Scientist: The target is the acetoacetate metabolism regulator, a two-component response regulator from Gammaproteobacteria.

Target sequence: MMDICKDTAKIALSQASVLISGESGTGKELIARAIHYNSRRAKGPFIKVNCAALPESLLESELFGHEKGAFTGAQTLRQGLFERANEGTLLLDEIGEMPLVLQAKLLRILQEREFERIGGHQTIKVDIRIIAATNRDLQAW

Starting minibinder: RKESEYEVIPVKVEGEIPIDDNVFERASKFISEAVKKAEEEGRPILGIYIKVNRLSENELKIEIYFILEKR

Folding the sequences together gives this model.
């Protein structure tokens, strides 16, 4: 519990990861935007995604994008949110709803600063600041 | 990875912000000043935890915990 949070913070050290907690409607997005526009990335994109809004496969496609033909229905290349948030900030709302397999992929992207689209072989370099939001009170942990 | 190899120093900054048409500017100022206070410690910031609570329909409480590397 506490050790997992500390390990995650250490992995994200170079970009000073931010975690925001509070009940829905308490202004977490307002705070996230304030952080972005007071940072060195203020001129870069600010993109929000709600991790609870999509099933895992759709969330993965939104984040990573896909090559044409990567799966049934992948009729064109789609640029993912990680690629679109390059040199900017990505707000992951309700991070606790992100499937564990996607959380592992996220950590690798933050460590290695690269990923591949679904069904693709091209390595895409990215530099993204992650702000995570949750309704959980982490002090109880 | 062993926790004992990296000692940390928490620095807390808190305040209350009125909820009005200028709440974004107020939040921006609060965060900027909090970051400056944390940077005055002269230590790398390892992480930032922010807790936001609505105290009333007109007021937010913001608590920022900076996790600093101990030297």
């Amino acid at each position: 519990m506490m050790d997992i949070c500390k390990d995650t913070a250490k992995i994200a050290l170079s970009q000073a990861s931010v975690l925001i907690s509070g009940e829905s409607g308490t202004g977490k997005e307002l705070i996230a935007r304030a952080i972005h526009y007071n940072s060195r990335r203020a001129k870069g994109p600010f993109i929000k995604v709600n991790c609870a809004a999509l099933p895992e496969s759709l969330l993965e496609s939104e984040l990573f994008g896909h090559e044409k033909g990567a799966f049934t229905g992948a009729q064109t290349l789609r640029q993912g949110l990680f690629e679109r948030a390059n040199e900017g900030t990505l707000l992951l709302d309700e991070i606790g709803e992100m499937p564990l397999v996607l959380q592992a992929k996220l950590l690798r992207i933050l460590q290695e600063r690269e990923f591949e689209r679904i069904g693709g072989h091209q390595t895409i370099k990215v530099d993204i600041r992650i702000i995570a939001a949750t309704n959980r009170d982490l002090q109880a942990w | 990875r062993k926790e004992s190899e990296y000692e940390v120093i928490p620095v807390k900054v808190e305040g209350e912000i009125p909820i009005d048409d200028n709440v974004f500017e107020r939040a921006s100022k609060f965060i900027s000043e909090a970051v400056k206070k944390a940077e005055e410690e002269g230590r790398p910031i390892l992480g930032i935890y922010i807790k936001v609570n609505r105290l009333s329909e007109n007021e937010l409480k913001i608590e920022i915990y900076f996790i600093l590397e101990k030297r």

Colleague: All structures and effects here are computational predictions, and none has been confirmed by experiment.

Scientist: What does E3Q+F24L+I48S+V52H do to the starting binder?

Colleague: The modelled interaction gets weaker. On the binder's first helix, L24 loses phenylalanine's contact with target Y37. On its second strand, S48 keeps the backbone hydrogen bonds to target S17 and L19 but stops packing against V18. H52 makes new contacts around target G22 and G27, and the pose shifts. Lost hydrophobic packing may outweigh those gains.

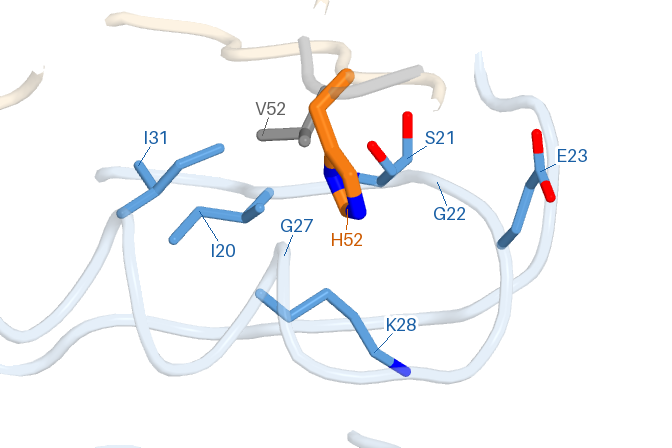
V52H near target S21, G22 and G27, with the old side chain gray, the new one orange and target residues blue. Only one of the repeated predictions is pictured each time, with dashes for its possible hydrogen bonds; the text counts only contacts that most of the models share.

Scientist: And V13Y+N22L+E39V?

Colleague: Predicted affinity is essentially unchanged, so the start remains the current lead. Binder positions 13 and 22 stay off the interface. V39 brings the first helix against target T8 and A9, while binder I50 loses touch with target V18.

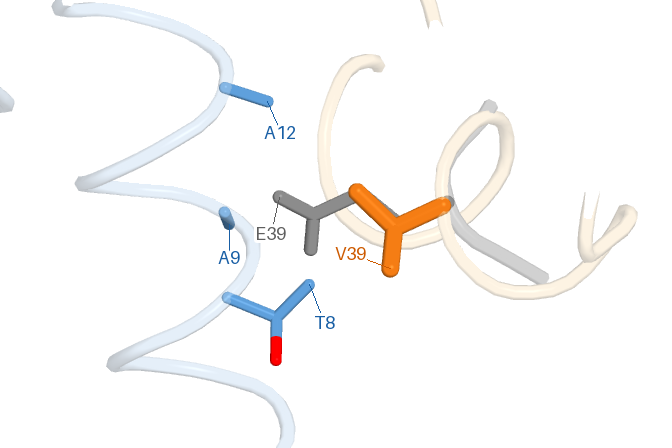
E39V near target T8, A9 and A12, with the old binder overlaid on the new pose.

Scientist: What about S28L+Y49M+I50N?

Colleague: The modelled interaction gets much weaker, with no reliable pose to inspect. Binder Y49 originally hydrogen-bonds to target S21, and binder I50 sits among target V18, I20 and I31. Burying a polar asparagine in that hydrophobic patch is a plausible cost.

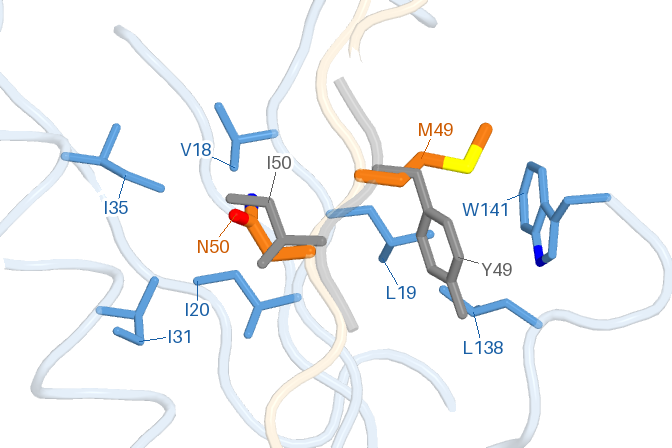
I50N and Y49M with target V18, L19, I20 and I31.

Scientist: How does F24W+I31L+I50T+K51Y fare?

Colleague: Predicted affinity is far lower, and the placement is uncertain. The edits alter binder F24 and I31, which lie against the target helix around A34, make position 50 more polar, and remove the charge that pairs binder K51 with target D137. Any of these could contribute.

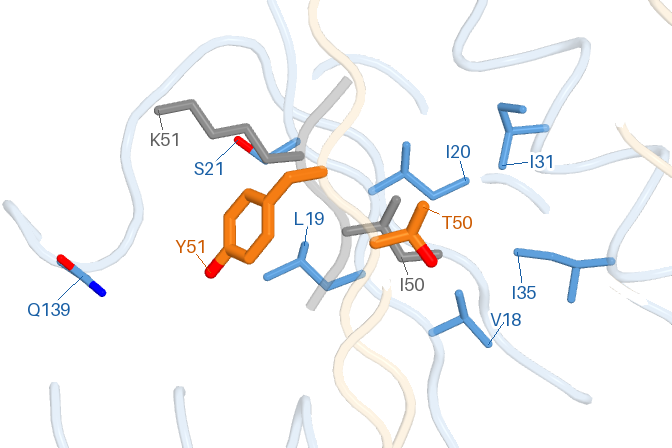
I50T and K51Y with target V18, I20, S21 and I31.

Scientist: Take F24N+I50L+V52I+I62Y.

Colleague: That gives a weaker modelled interaction, without a trustworthy pose. Asparagine removes the binder ring that covers target L30, R33, A34 and Y37. The other edits reshape side chains facing target I20, T26 and I31, so poor fit is also possible.

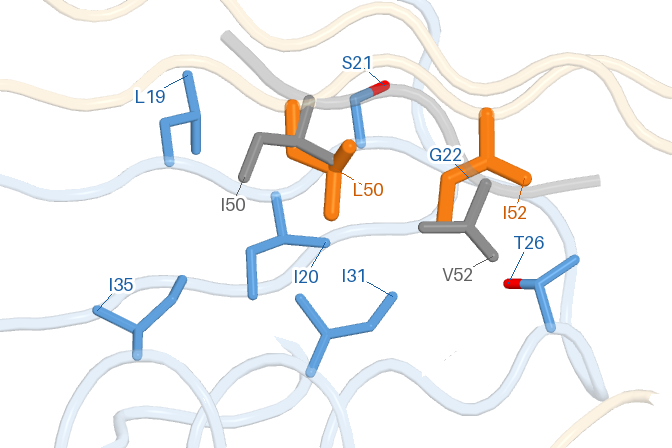
I50L and V52I with target I20, T26 and I31.

Scientist: What happens with L46W+Y49F+I50N+Y65F?

Colleague: Predicted affinity falls sharply, and no dependable pose emerges. Binder F49 lacks the hydroxyl that bonds to target S21. I50N recurs with different companions and a similar result, which casts suspicion on it without isolating it.

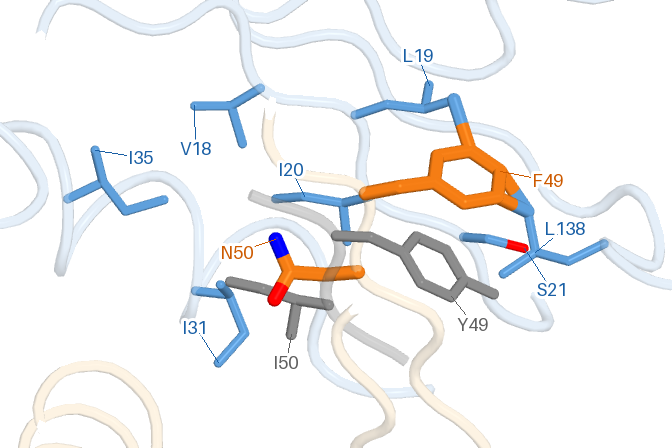
I50N and Y49F with target I20, S21 and I31.

Scientist: And S32E+L46P+L60M?

Colleague: The modelled interaction weakens. All three binder positions start with only marginal contact. P46 gains a backbone hydrogen bond with target S17, and binder I31 and V35 reach target L13, so the contacts don't explain the decline.

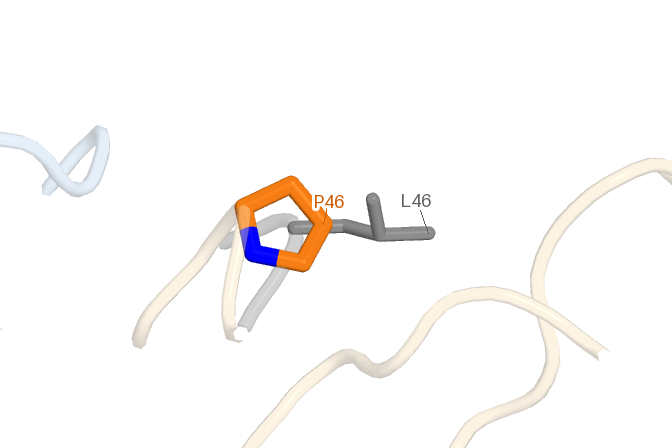
L46P, with the old binder overlaid on the new pose and no target residue near enough to draw.

Scientist: Does F24Y+I50T+L60R change anything?

Colleague: Predicted affinity is lower. Binder Y24 loses target A34 and Y37, R60 makes no lasting contact, and the pose shifts. T50 still pairs through its backbone with target L19 and S21, but drops V18 and I31. Strand pairing apparently needs hydrophobic packing around it.

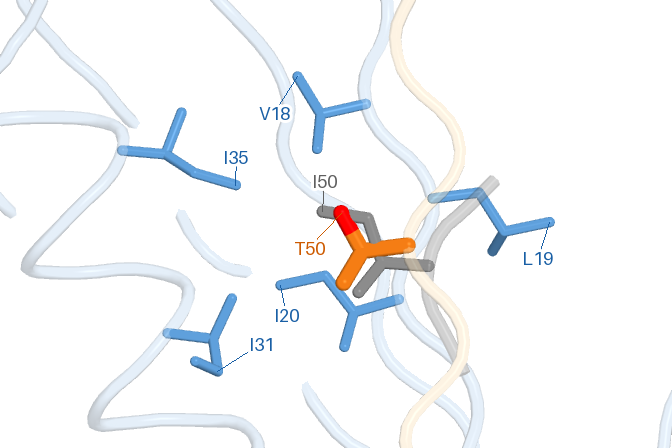
I50T with target V18, I20 and I31.

Scientist: How about S28V+I50H+K51H?

Colleague: It makes the modelled interaction weaker. Binder V28 gains contact with target A34 and N38, and H50 still packs against target I20 and I31, though with a polar ring. H51 trades the salt bridge with target D137 for hydrogen bonds to S21. The pose moves and binder Y49 loses target S21, so the new bonds may merely replace old ones.

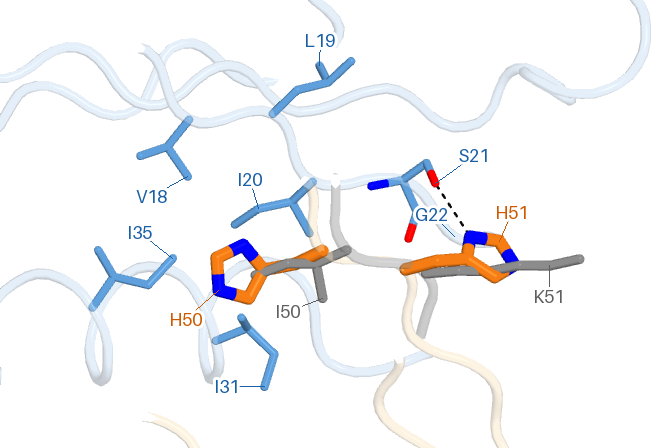
I50H and K51H with target I20, S21 and I31.

Scientist: What comes of K2M+I31H+L46M+V52F?

Colleague: A large drop in predicted affinity, with the pose unresolved. Histidine adds polarity where binder I31 meets target A34 and I35. Phenylalanine may be too bulky where binder V52 rests against target T26.

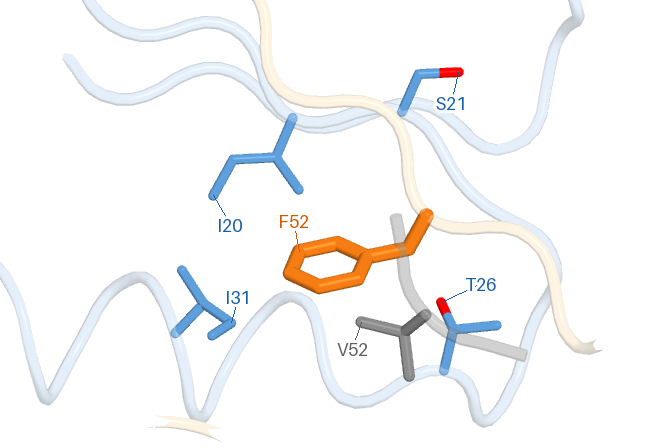
V52F with target I20, S21, T26 and I31.

Scientist: And G47S+Y49L+K51R?

Colleague: The modelled interaction gets much stronger, and this mutant becomes the current lead. All three edits lie on the binder's pairing strand. L49 gives up tyrosine's contacts with target S21 and L138, keeps L19, and gains L13 and W141. R51 retains the salt bridge to target D137 and also lies against W141, while S47 only grazes the target. Leucine and arginine both suit a tryptophan's flat face, which may explain the gain, though the credit can't be divided.

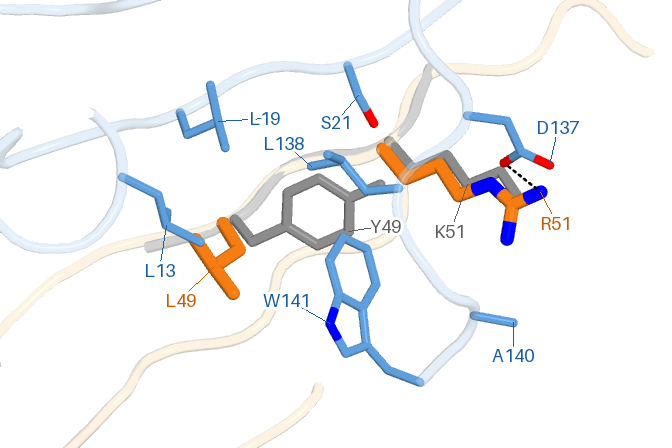
Y49L and K51R with target L13, L19, D137 and W141.

Scientist: On that lead, what does R26T+I50V+V52A do?

Colleague: Predicted affinity goes down. The binder's strand pairing survives, but V50 no longer reaches target I35 and A52 leaves target T26. Binder F24 also loses target Y37. Shortening both strand side chains together may leave the interface underfilled.

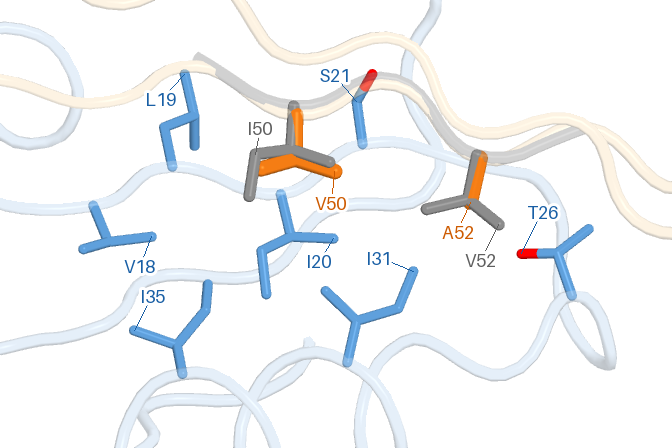
I50V and V52A with target I20, T26, I31 and I35.

Scientist: What about A27Q+I50Y+V52T+L60E?

Colleague: The modelled interaction is weaker. The binder adopts a different pose, with Y50 pairing to target S21 and E23 instead of L19 and S21. Binder Q27 loses target L30, and T52 loses its backbone bond. The tyrosine may be too large for the original site beside target I20.

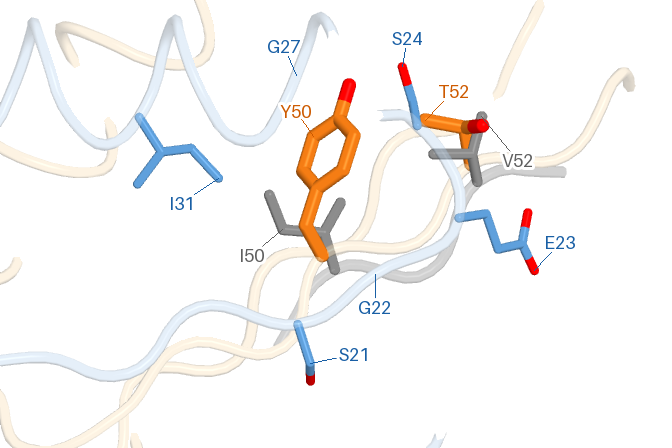
I50Y and V52T near target S21, E23 and I31, with the old binder overlaid on the new pose.

Scientist: How does F24L+I31T+R54V come out?

Colleague: With much lower predicted affinity. Binder L24 keeps only target L30, losing R33, A34 and Y37, and T31 just brushes target I35 and N38. V54 exchanges a hydrogen bond to the backbone of target G25 for packing on T26. Thinner hydrophobic contact between the helices is a likely cause.

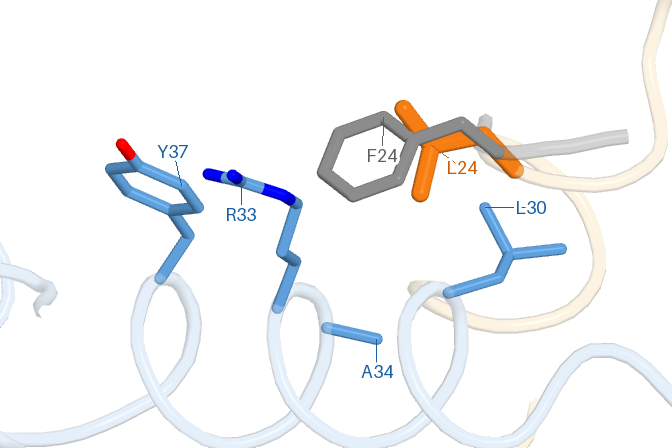
F24L with target L30, R33, A34 and Y37.

Scientist: And V23Y+I50Y+V52N?

Colleague: The modelled interaction weakens greatly. Binder Y23 leaves target L30, Y50 loses target L19, I20 and I35, and N52 no longer pairs with target S21. Both mutants carrying Y50 dock differently, although both also put a polar residue at 52.

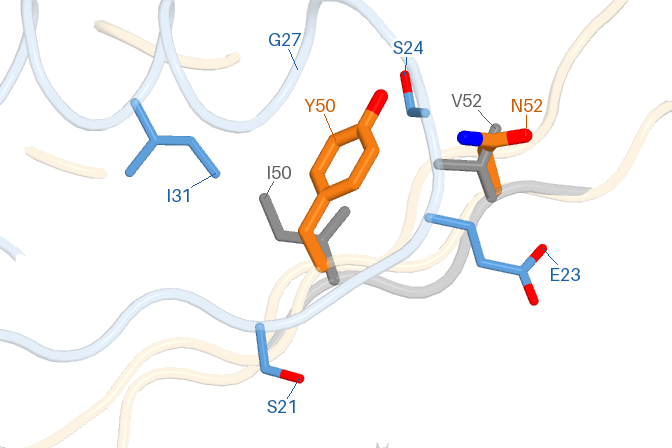
I50Y and V52N near target S21, G27 and I31, with the old binder overlaid on the new pose.

Scientist: What is the effect of D21K+V23E+V35A+E39V?

Colleague: Predicted affinity is higher, making this the current lead. Binder A35 and V39 now engage the target's first helix, A35 at A9 and L13, and V39 at C5, T8 and A9. Binder I31 also reaches target L13, and binder I45 reaches target A12. E23 keeps target L30, K21 stays clear, and R51 loses its salt bridge. E39V earlier came in a neutral mutant, so I infer that it needs the right surroundings, perhaps a small alanine that lets the helices close up.

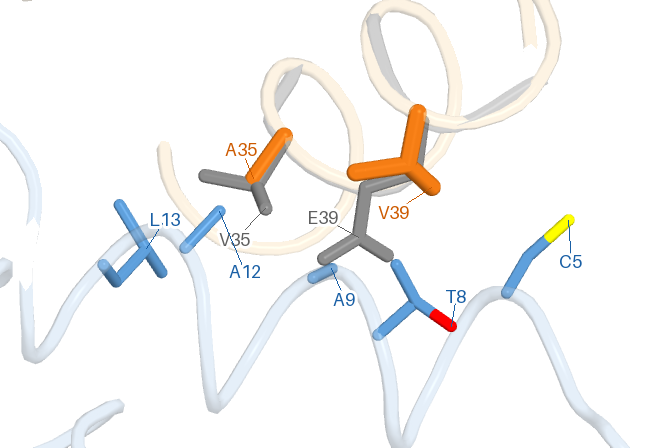
E39V and V35A near target C5, T8, A9 and L13, with the old binder overlaid on the new pose.

Scientist: From there, what about K36D+L49E+R54P+L60V?

Colleague: The modelled interaction gets weaker. Binder E49 loses target W141, as might be expected of a charge replacing leucine. The shorter D36 and V60 scarcely reach target K6 and T26, respectively. P54 touches T26 but lacks arginine's hydrogen bond to target G25.

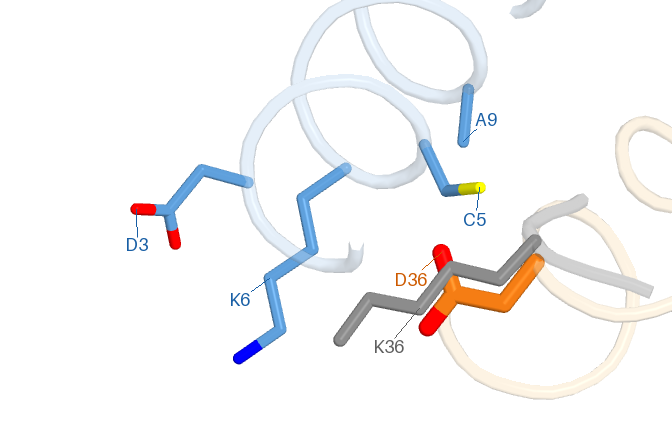
K36D with target D3, C5, K6 and A9.

Scientist: And F24W+L46I+L49M+V52Y?

Colleague: Predicted affinity is far lower. Binder W24 loses target R33, while M49 keeps target W141 and I46 pairs with target S17. Y52 makes extensive contacts around target G22, G27 and K28, but binder R54 and L60 lose their hold on target G25 and T26. The ring may be crowding that loop, so added contacts need not mean a better fit.

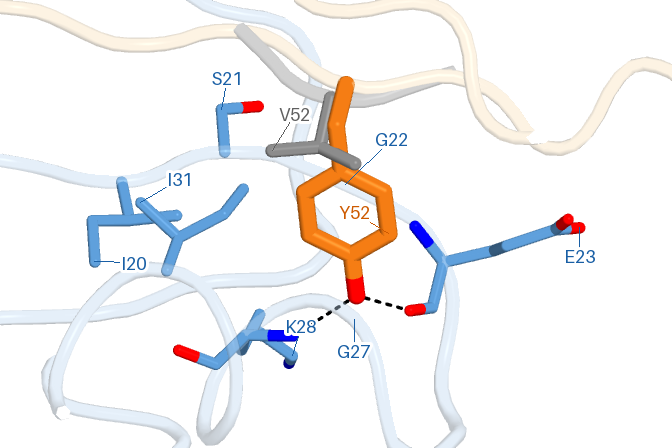
V52Y with target G22, E23, G27 and K28.

Scientist: What does S28K+I50V+R71N give?

Colleague: A stronger modelled interaction, and it becomes the current lead. Binder K28 keeps the backbone hydrogen bond to target N38 and adds packing on A34, probably through its long hydrocarbon stem. V50 preserves the strand pairing and contacts with target I20 and I31, while binder V52 gains target G27. N71 stays off the interface. I50V earlier accompanied V52A in a weaker mutant, so valine seems acceptable here, perhaps provided position 52 stays filled.

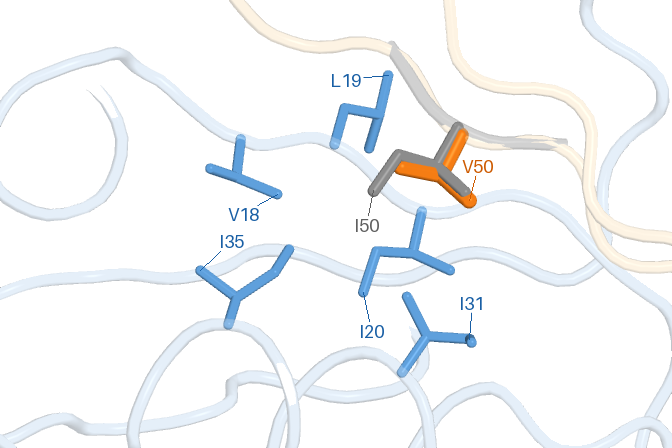
I50V with target L19, I20 and I31.

Scientist: Which design is best overall?

Colleague: That one, with predicted affinity far above the start and a confidently modelled interface. It carries G47S+Y49L+K51R, D21K+V23E+V35A+E39V and S28K+I50V+R71N.

Final binder: RKESEYEVIPVKVEGEIPIDKNEFERAKKFISEAAKKAVEEGRPILSILVRVNRLSENELKIEIYFILEKN

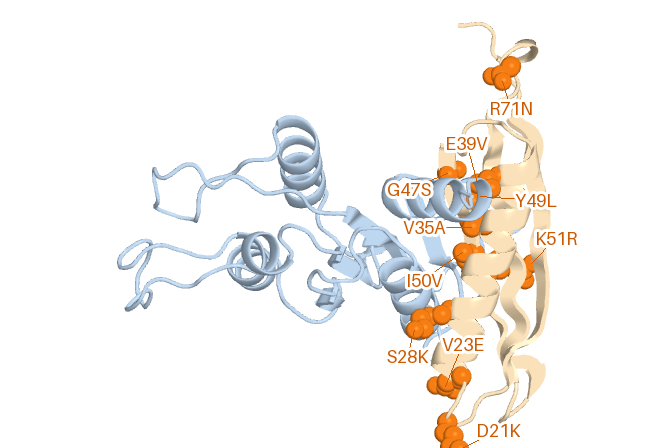
The whole final complex, with the target pale blue, the binder pale orange and side chains that differ from the start as orange spheres.

Scientist: So what does this target want from a binder?

Colleague: The predictions favor a strand whose backbone, at binder positions 48, 50 and 52, pairs with target S17, L19 and S21. Its side chains should be compact and hydrophobic: isoleucine at 48, valine or isoleucine at 50, and valine at 52. Leucine at 49 covers target L19 and W141, and arginine at 54 reaches the backbone of target G25.

They also favor a helix packed alongside, with binder F24 against target L30, R33 and Y37, binder K28 against target A34, and binder I31 against target L13, A34 and I35. A small residue at 35 and valine at 39 extend the contact to the target's first helix.

The changes to avoid are polar or aromatic residues at 50 and 52, polar ones at 31, a negative charge at 49, and replacing F24. Each appears only in mutants with lower predicted affinity, though always alongside other edits, so these preferences remain inferences.